How does a small protein hold on to a surface that is both oily and charged? Our target, a bacterial LppA-like lipoprotein, offers strands bearing leucines and valines, bordered by loops rich in aspartate and glutamate. Covering the oily side chains releases water, but any charge buried along the way needs a partner.

The target sequence: MRTSPAALLPVLVASALLGGCSAPGGLDPAEARDRFTTVLDDTQNEVGGEWENVDDPTARNCTIPLFVDGTRYPALRLADAPRDASEAAAAVTEYWQGLDYRVDSTAVGDVTELQGSGRGEVLVFRVSDDGMTLQGESECRPD

The starting design, a helical minibinder of 90 residues: DLEAQIEAIERFSREVRRLPFSRRERRRILFLLKDFLILVEAVREAEEERDDDDDDDDERDRWRRMREYAPWDPRILRRFIEERAREAQQ

Here is the predicted structure of the unmutated complex.
């Protein structure tokens, strides 16, 4: 008589199946690109400003360990200088660390460079009183 | 050749200053060229240190791949700058 369990069960089963079907090791190159560019787009939103995406759409060949051919994609974004370069760098650092990237910071003259590492991706943010760039490469995934 | 790439970036920086860009667009392009110069110089430093047991070849290869990213080729970079000049006229 309790048909309410039927409605709840489909919801719970669907949740479990979705989680199981999307294992991270199964991403194709386009899905890896989408995950990567989402992180870049969200980083741009965290910093603010008016960004221009100038990505080269051309895929790049890469090699996965044990000689497996793969594909990855670069990206490049640029914006005007933020109001405060130190605040922008701090925001990116906190955001990437909140996503479990390791963040390394380096100063090159008046430019602050942040490198985010994780998920086989490369993330690089550079900022000074003259501007910002955000770039990187998606995870190399088998064709 | 790393020195050729540095010379090309410096040449394009001078060209950008002479092209009829808006002030905003000139700043953006000059910062992008500075960004590329930082990459090329990082690769040069890494190659000077590569002698002797350096096991961070994956990081060095990552920097090289990012440098090979368009528009690093002088002809591609020139085309990119010219297209931006046409689009972003004051």

Nothing here is measured in a lab: the structures and the effects of the swaps are all computed. The binder lays its second helix across the target's strands, with its fourth helix alongside. Each variant is built from the working design, the best so far, and compared with it.

What does L39I/F80W do to the starting design?

Prediction: affinity increases. In helix 2, the binder's Leu39 has no steady contact, while Ile39 grazes the target's Arg126 and Gln135. In helix 4, Trp80 rests on the target's Val54 as Phe80 does, and the binder's Pro71 gains contact with the target's Leu76. The larger ring may cover more surface, though either swap could be responsible. Both enter the working design.

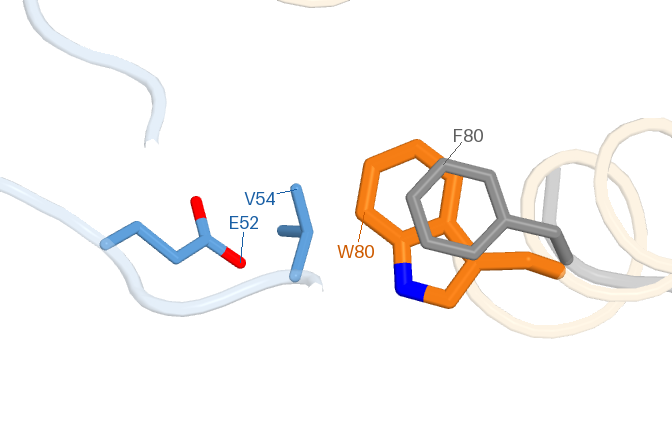
F80W beside the target's Glu52 and Val54, with the old side chain gray, the new one orange and target residues blue. Each close-up shows one of several predicted models, with close polar atoms joined by dashes; the text counts only contacts that most of the models share.

How does D73I/R84Y fare?

Prediction: a large decrease in affinity, with no reliable bound pose. Before the swaps, the binder's loop residue Asp73 only brushes the target's Asp56 and Arg60, while Arg84 in helix 4 forms a salt bridge with the target's Glu52. Tyrosine cannot supply that charge, which may matter, but the two swaps cannot be separated.

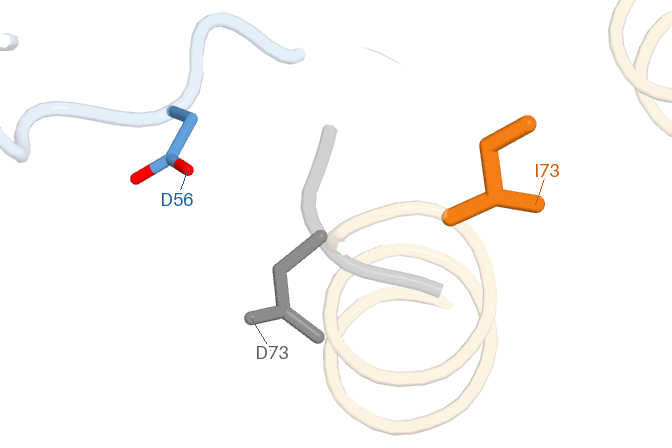
D73I near the target's Asp56.

What should we expect from I29Y/R62Q?

Prediction: affinity increases, and both swaps are kept. The binder's Ile29, in helix 2, has no lasting partner. Tyr29 lies against the target's Leu78 and hydrogen-bonds to its Glu52, a natural job for a ring tipped with a hydroxyl. Position 62, in helix 3, makes no steady contact either way. The binder's Phe31 also reaches the target's Val111, while polar links to the target's Glu50 and Arg60 disappear. Tyr29 is the likelier contributor, though it is not tested alone.

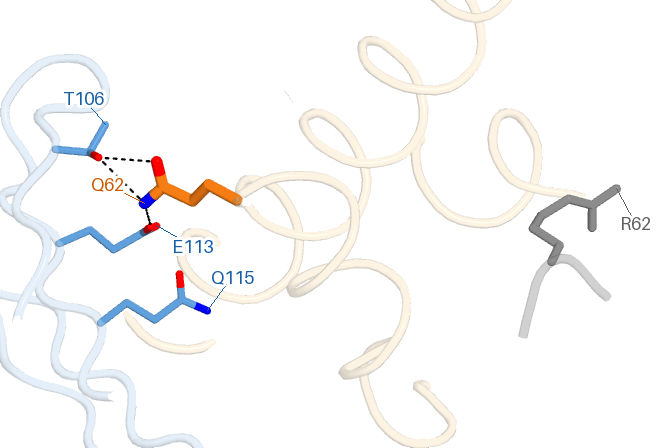
R62Q near the target's Thr106, Glu113 and Gln115, with the old binder overlaid on the new pose.

Now take F31E/I39L: what happens?

Prediction: affinity decreases sharply, and the model cannot place the binder with confidence. The binder's Phe31, in helix 2, nestles among the target's Val111, Arg126, Val127 and the stretch from Asp130 to Thr133. Glutamate would give up that packing and bring a negative charge close to Asp130. This seems a likelier cause than restoring the binder's original Leu39, which replaces only a glancing contact.

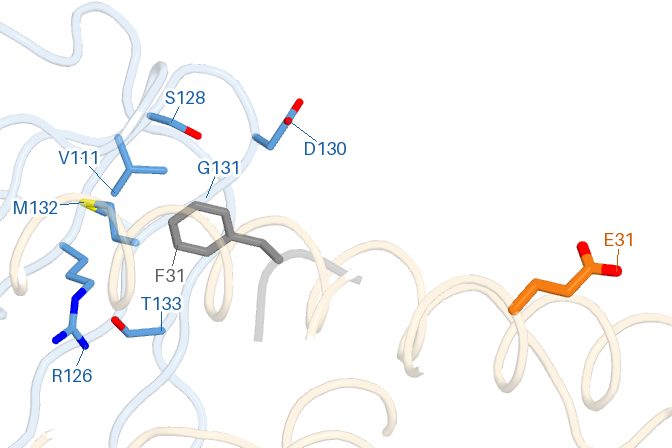
F31E overlaid on the earlier pose, among the target's Val111, Arg126, Asp130 and Met132.

Which way does L32D/E68D move affinity?

Prediction: it decreases greatly, and no dependable pose emerges. The binder's Leu32, in helix 2, covers the target's Leu76 and Leu78, and a carboxylate there would shed water with no positive partner in return. The binder's loop residue Glu68 only skims the target's Arg72 and Glu137, so suspicion falls mainly on Asp32.

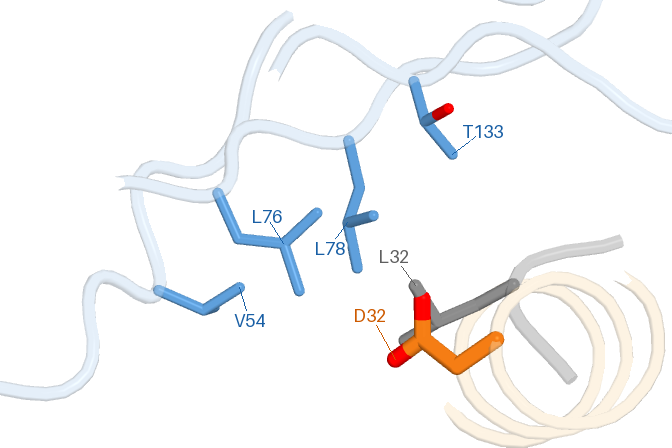
L32D with the target's Val54, Leu76, Leu78 and Thr133.

And what about L32R/Y69V?

Prediction: here too the decrease in affinity is large and the pose uncertain. Arginine may suit an acidic target in general, but at binder position 32 it would face the same two leucines. The loop swap removes Tyr69, which just grazes the target's Arg60. Although that swap may contribute, the pair of variants suggests that position 32 dislikes either charge.

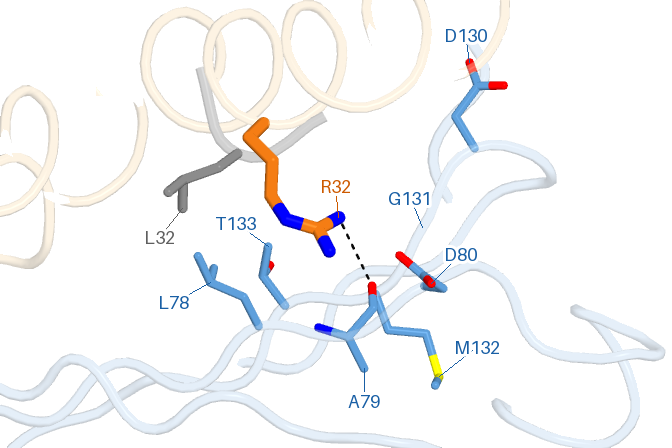
L32R near the target's Leu78, Asp80, Asp130 and Thr133.

What follows from R65E/M66K?

Prediction: affinity is essentially unchanged, so the working design stands. Both binder positions lie in helix 3, and neither has a steady target contact before or after. Reversing one charge and adding another apparently matters little where the side chains have no partners.

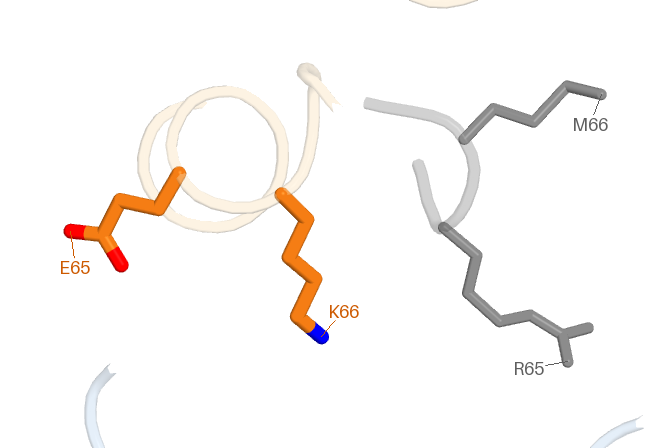
R65E/M66K with the old binder overlaid on the new pose and no target residue close enough to draw.

How does the interface respond to F31L/P71V?

Prediction: affinity decreases steeply. The binder's Leu31 still meets the target's Asp130, Gly131 and Thr133, but loses the ring's contacts with Val111, Arg126, Val127 and Met132. The pose shifts, and the binder's Arg24, Arg27 and Arg28 lose packing against target aspartates. New salt bridges form, and the binder's loop residue Val71 gains a backbone hydrogen bond to the target's Arg60 and contacts with its Pro74 and Gln135. These gains apparently fail to compensate.

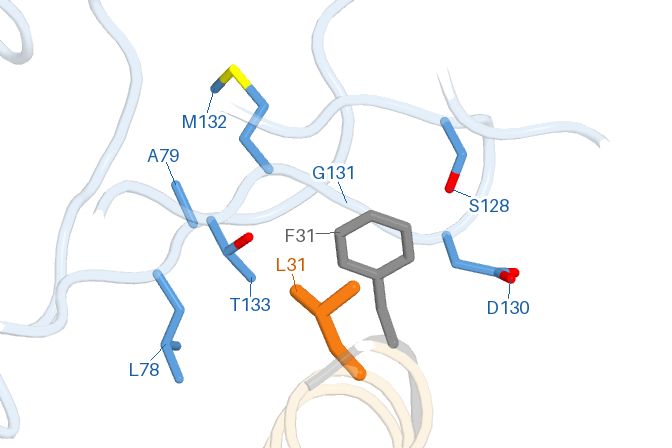
F31L among the target's Leu78, Asp130, Gly131, Met132 and Thr133.

Where does Y29L/L77A leave us?

Prediction: with decreased affinity. The binder's Leu29 keeps neither the tyrosine's hydrogen bond to the target's Glu52 nor its contact with Leu78. Links to the target's Glu50 return, seemingly a poor exchange. Binder position 77, in helix 4, has no steady target contact either way, though shrinking it could affect the binder's own packing.

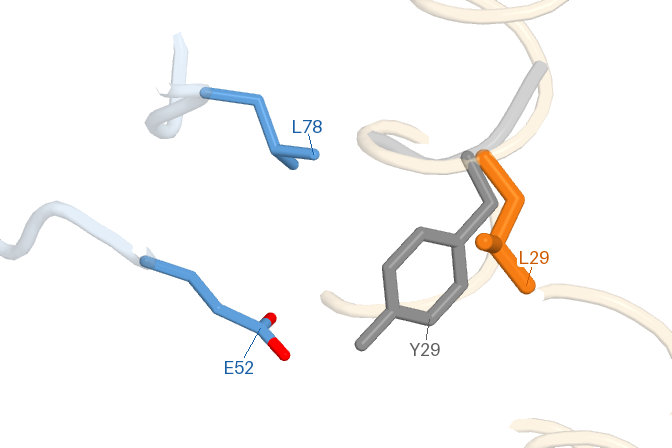
Y29L beside the target's Glu52 and Leu78.

What is the effect of R27N/W80S?

Prediction: affinity decreases. The binder's Arg27, in helix 2, leans on the target's Asp130, which the shorter asparagine scarcely reaches. Trp80 by now covers the target's Glu52 as well as Val54, and Ser80 holds neither. Both swaps remove contact surface, so either could account for the loss.

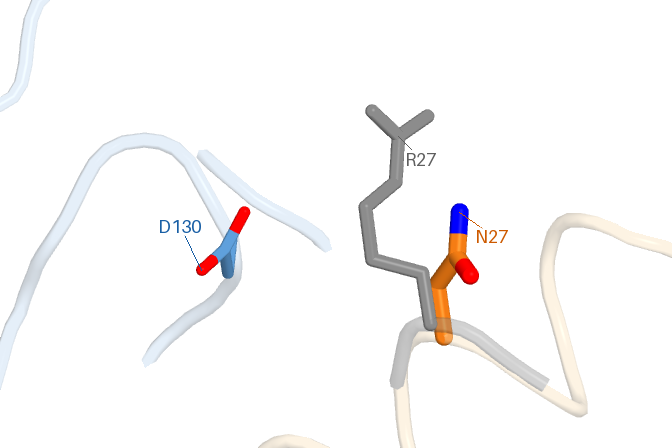
R27N beside the target's Asp130.

Suppose we make R27F/Q62R: what then?

Prediction: a large decrease in affinity, without a trustworthy pose. Phenylalanine would replace a positive binder side chain beside the target's Asp130 with a nonpolar ring, a plausible mismatch. The other swap restores the binder's original Arg62 at a position with no steady contact, so Phe27 is the stronger suspect.

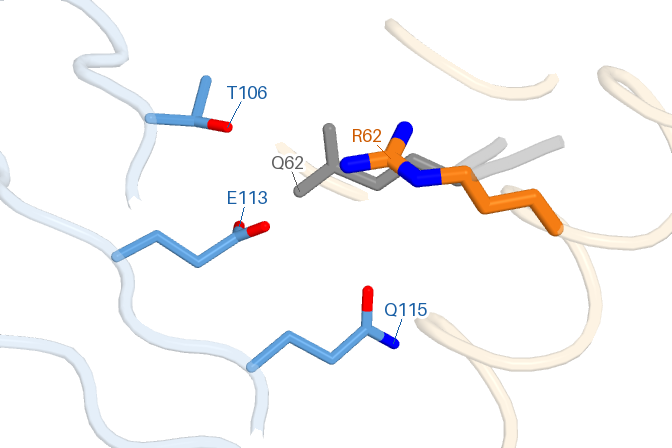
Q62R overlaid on the earlier pose, near the target's Thr106, Glu113 and Gln115.

What comes of F31L/M66Y?

Prediction: affinity decreases. The binder's Leu31 touches the target's Asp130 through Thr133 but again misses Val111, Arg126 and Val127, and again the pose shifts. Binder position 66 has no steady contact as methionine or tyrosine. With two different companion swaps, leucine gives a similar picture, suggesting that this spot needs the breadth of a ring as well as oiliness.

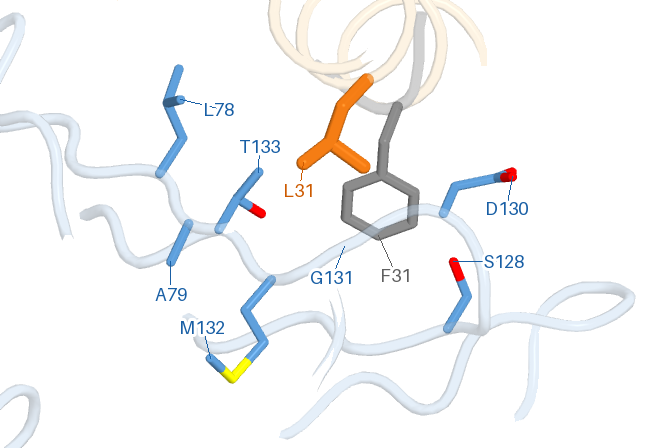
F31L near the target's Ala79, Ser128, Asp130, Met132 and Thr133.

How does R27F/L32Q compare with the working design?

Prediction: affinity decreases drastically, and the binder finds no convincing pose. It gives up Arg27 against the target's Asp130 and Leu32 against the target's Leu76 and Leu78. Glutamine is neutral, but its amide still needs hydrogen bonds that leucines cannot offer. Since Phe27 is already suspect, this variant says little about Gln32 alone.

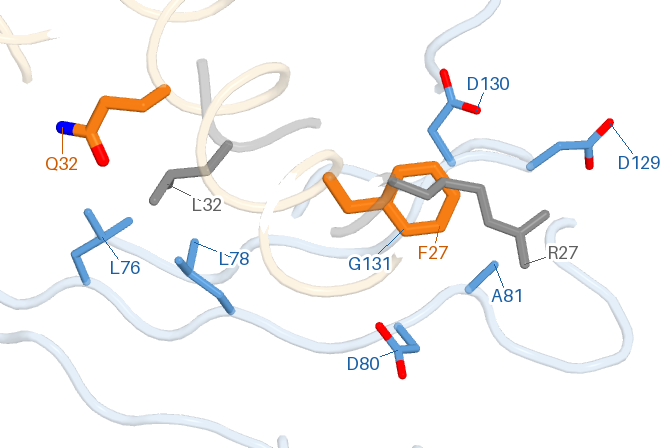
R27F/L32Q with the target's Leu76, Leu78, Asp80 and Asp130.

What would you expect of Y29K/A70L?

Prediction: a decrease in affinity. Lysine could in principle pair with the target's Glu52, yet the binder's Lys29 makes no lasting contact, and its Phe31 loses the target's Val111. Binder loop position 70 only brushes the target's Arg60, before and after. A flexible positive chain seems no substitute for tyrosine's ring and hydroxyl.

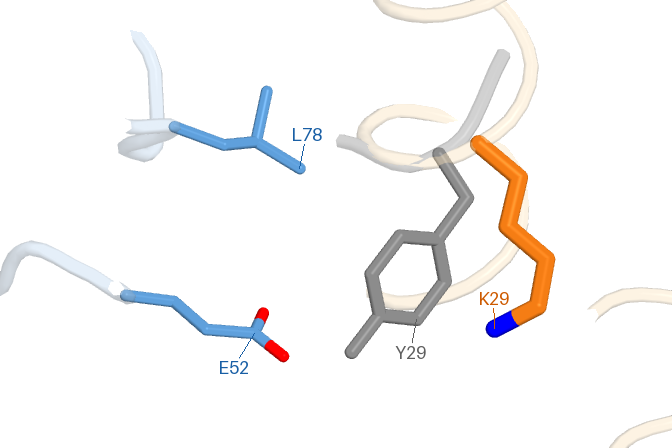
Y29K near the target's Glu52 and Leu78.

What does E25R/Y69F bring?

Prediction: affinity increases, and the working design takes both swaps. In the binder's loop, Tyr69 grazes the target's Arg60, whereas Phe69 settles against its Glu137. Position 25, in helix 2, has no steady contact with either charge, although arginine may be more comfortable near so many target acids. The binder's Arg28 loses some packing on the target's Asp80. The contacts do not settle which swap helps.

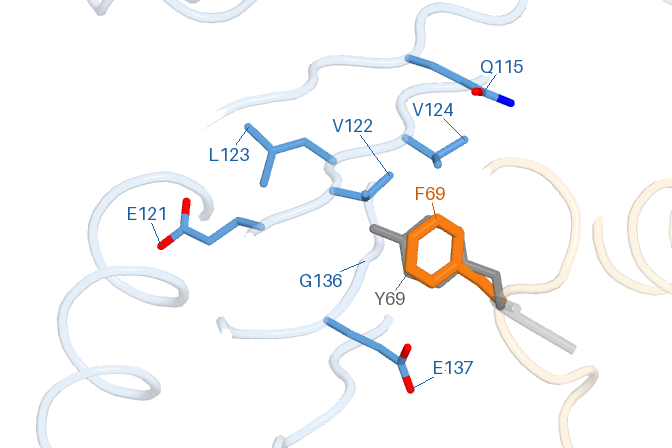
Y69F near the target's Gln115, Val122, Val124 and Glu137.

How does the design take D35W/W72Y?

Prediction: affinity decreases severely, leaving no credible pose. The binder's Asp35, in helix 2, forms a salt bridge with the target's Arg126 and hydrogen bonds with its Thr133 and Gln135. Tryptophan cannot reproduce that network and would probably crowd it. The binder's loop residue Trp72, lying on the target's Asp55, Asp56 and Leu76, changes too, but exchanging one aromatic for another looks milder.

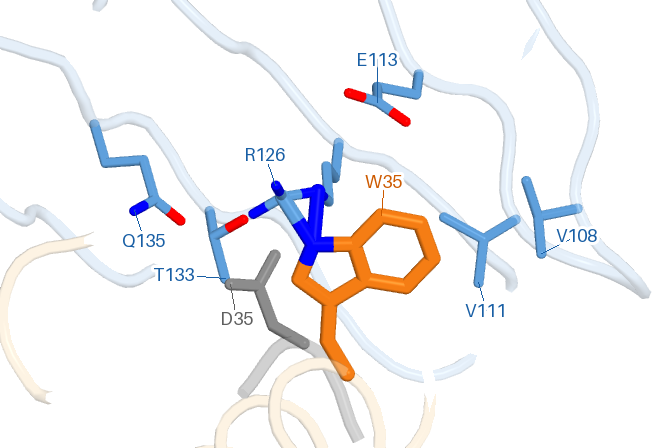
D35W among the target's Val111, Arg126, Thr133 and Gln135.

What happens with Y29M/M66H?

Prediction: affinity decreases. The binder's Met29 holds neither of the tyrosine's target partners, Glu52 and Leu78. Its Trp80 also loses Glu52, while its Arg84 gains a salt bridge there. At binder position 66, a faint contact with the target's Gln115 gives way to faint ones with Arg72, Val122 and Glu137. Three replacements for Tyr29 have now accompanied losses, which strengthens the case for tyrosine.

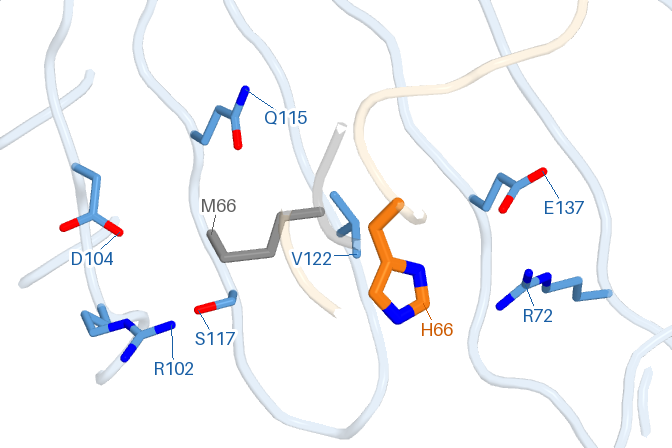
M66H near the target's Arg72, Gln115, Val122 and Glu137.

Which way does R27Y/F69N go?

Prediction: the decrease in affinity is large, and the pose is left unresolved. The binder loses both Arg27 against the target's Asp130 and Phe69 against the target's Glu137. Either could matter, but every variant with an aromatic at position 27 has lost its pose, suggesting that a ring fits poorly there.

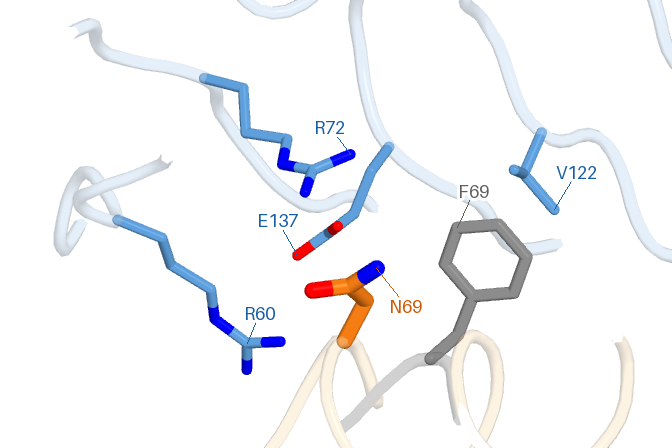
F69N with the target's Arg60, Arg72, Val122 and Glu137.

And how does F69R/W72V turn out?

Prediction: affinity stays about level, and the swaps are not adopted. In the binder's loop, Arg69 leaves the target's Glu137 and sits near the like-charged Arg60, while Val72 keeps only the target's Leu76. Meanwhile, the binder's Ala70 gains a backbone hydrogen bond to Arg60, Pro71 meets Leu76, and Phe31 meets the target's Arg126. These gains may offset the losses, and neither loop ring appears indispensable.

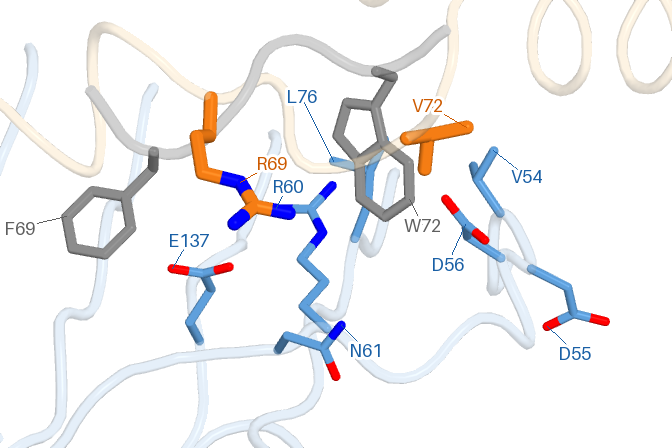
F69R/W72V near the target's Asp55, Asp56, Arg60, Leu76 and Glu137.

The best design overall therefore carries E25R/I29Y/L39I/R62Q/Y69F/F80W. Its predicted affinity is far higher than the starting design's, and its interface is modelled with confidence.

Its sequence: DLEAQIEAIERFSREVRRLPFSRRRRRRYLFLLKDFLIIVEAVREAEEERDDDDDDDDERDQWRRMREFAPWDPRILRRWIEERAREAQQ

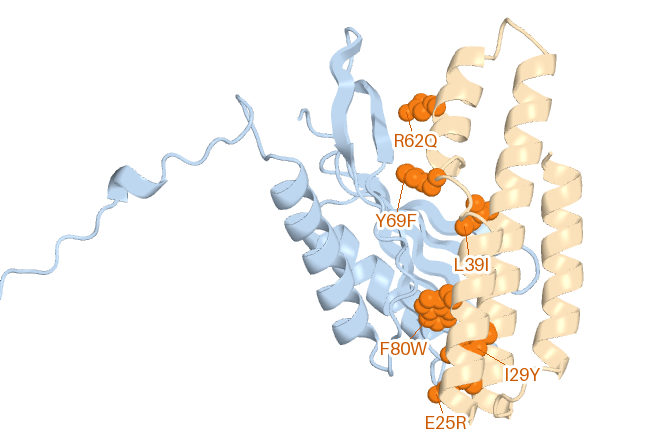
The whole final complex, with the target pale blue, the binder pale orange and side chains that differ from the start as orange spheres.

So what does this target want? With the caution that all swaps come in pairs, the predictions favor a helix with a nonpolar center: a broad ring at binder position 31 against the target's Val111, Val127 and Asp130 through Thr133, and a leucine at 32 over its Val54, Leu76 and Leu78. The binder's Ile38, never varied, extends this packing to the target's Val108 and Val111. At the border they favor Tyr29, reaching the target's Leu78 and Glu52, and a large aromatic at 80 over its Val54.

Around that center, they favor matched charges. The binder's Asp35 answers the target's Arg126, Thr133 and Gln135, and its Arg27 lies against Asp130. The binder's Arg24, Arg28 and Lys34, also untested, form salt bridges with the target's Asp80, Glu52 and Asp110. Positions 65 and 66 and the loop rings at 69 and 72 seem to allow more freedom. The predictions argue against a charged or smaller side chain at 31, charge or polarity at 32, bulk in place of Asp35, an aromatic at 27, and giving up the tyrosine at 29.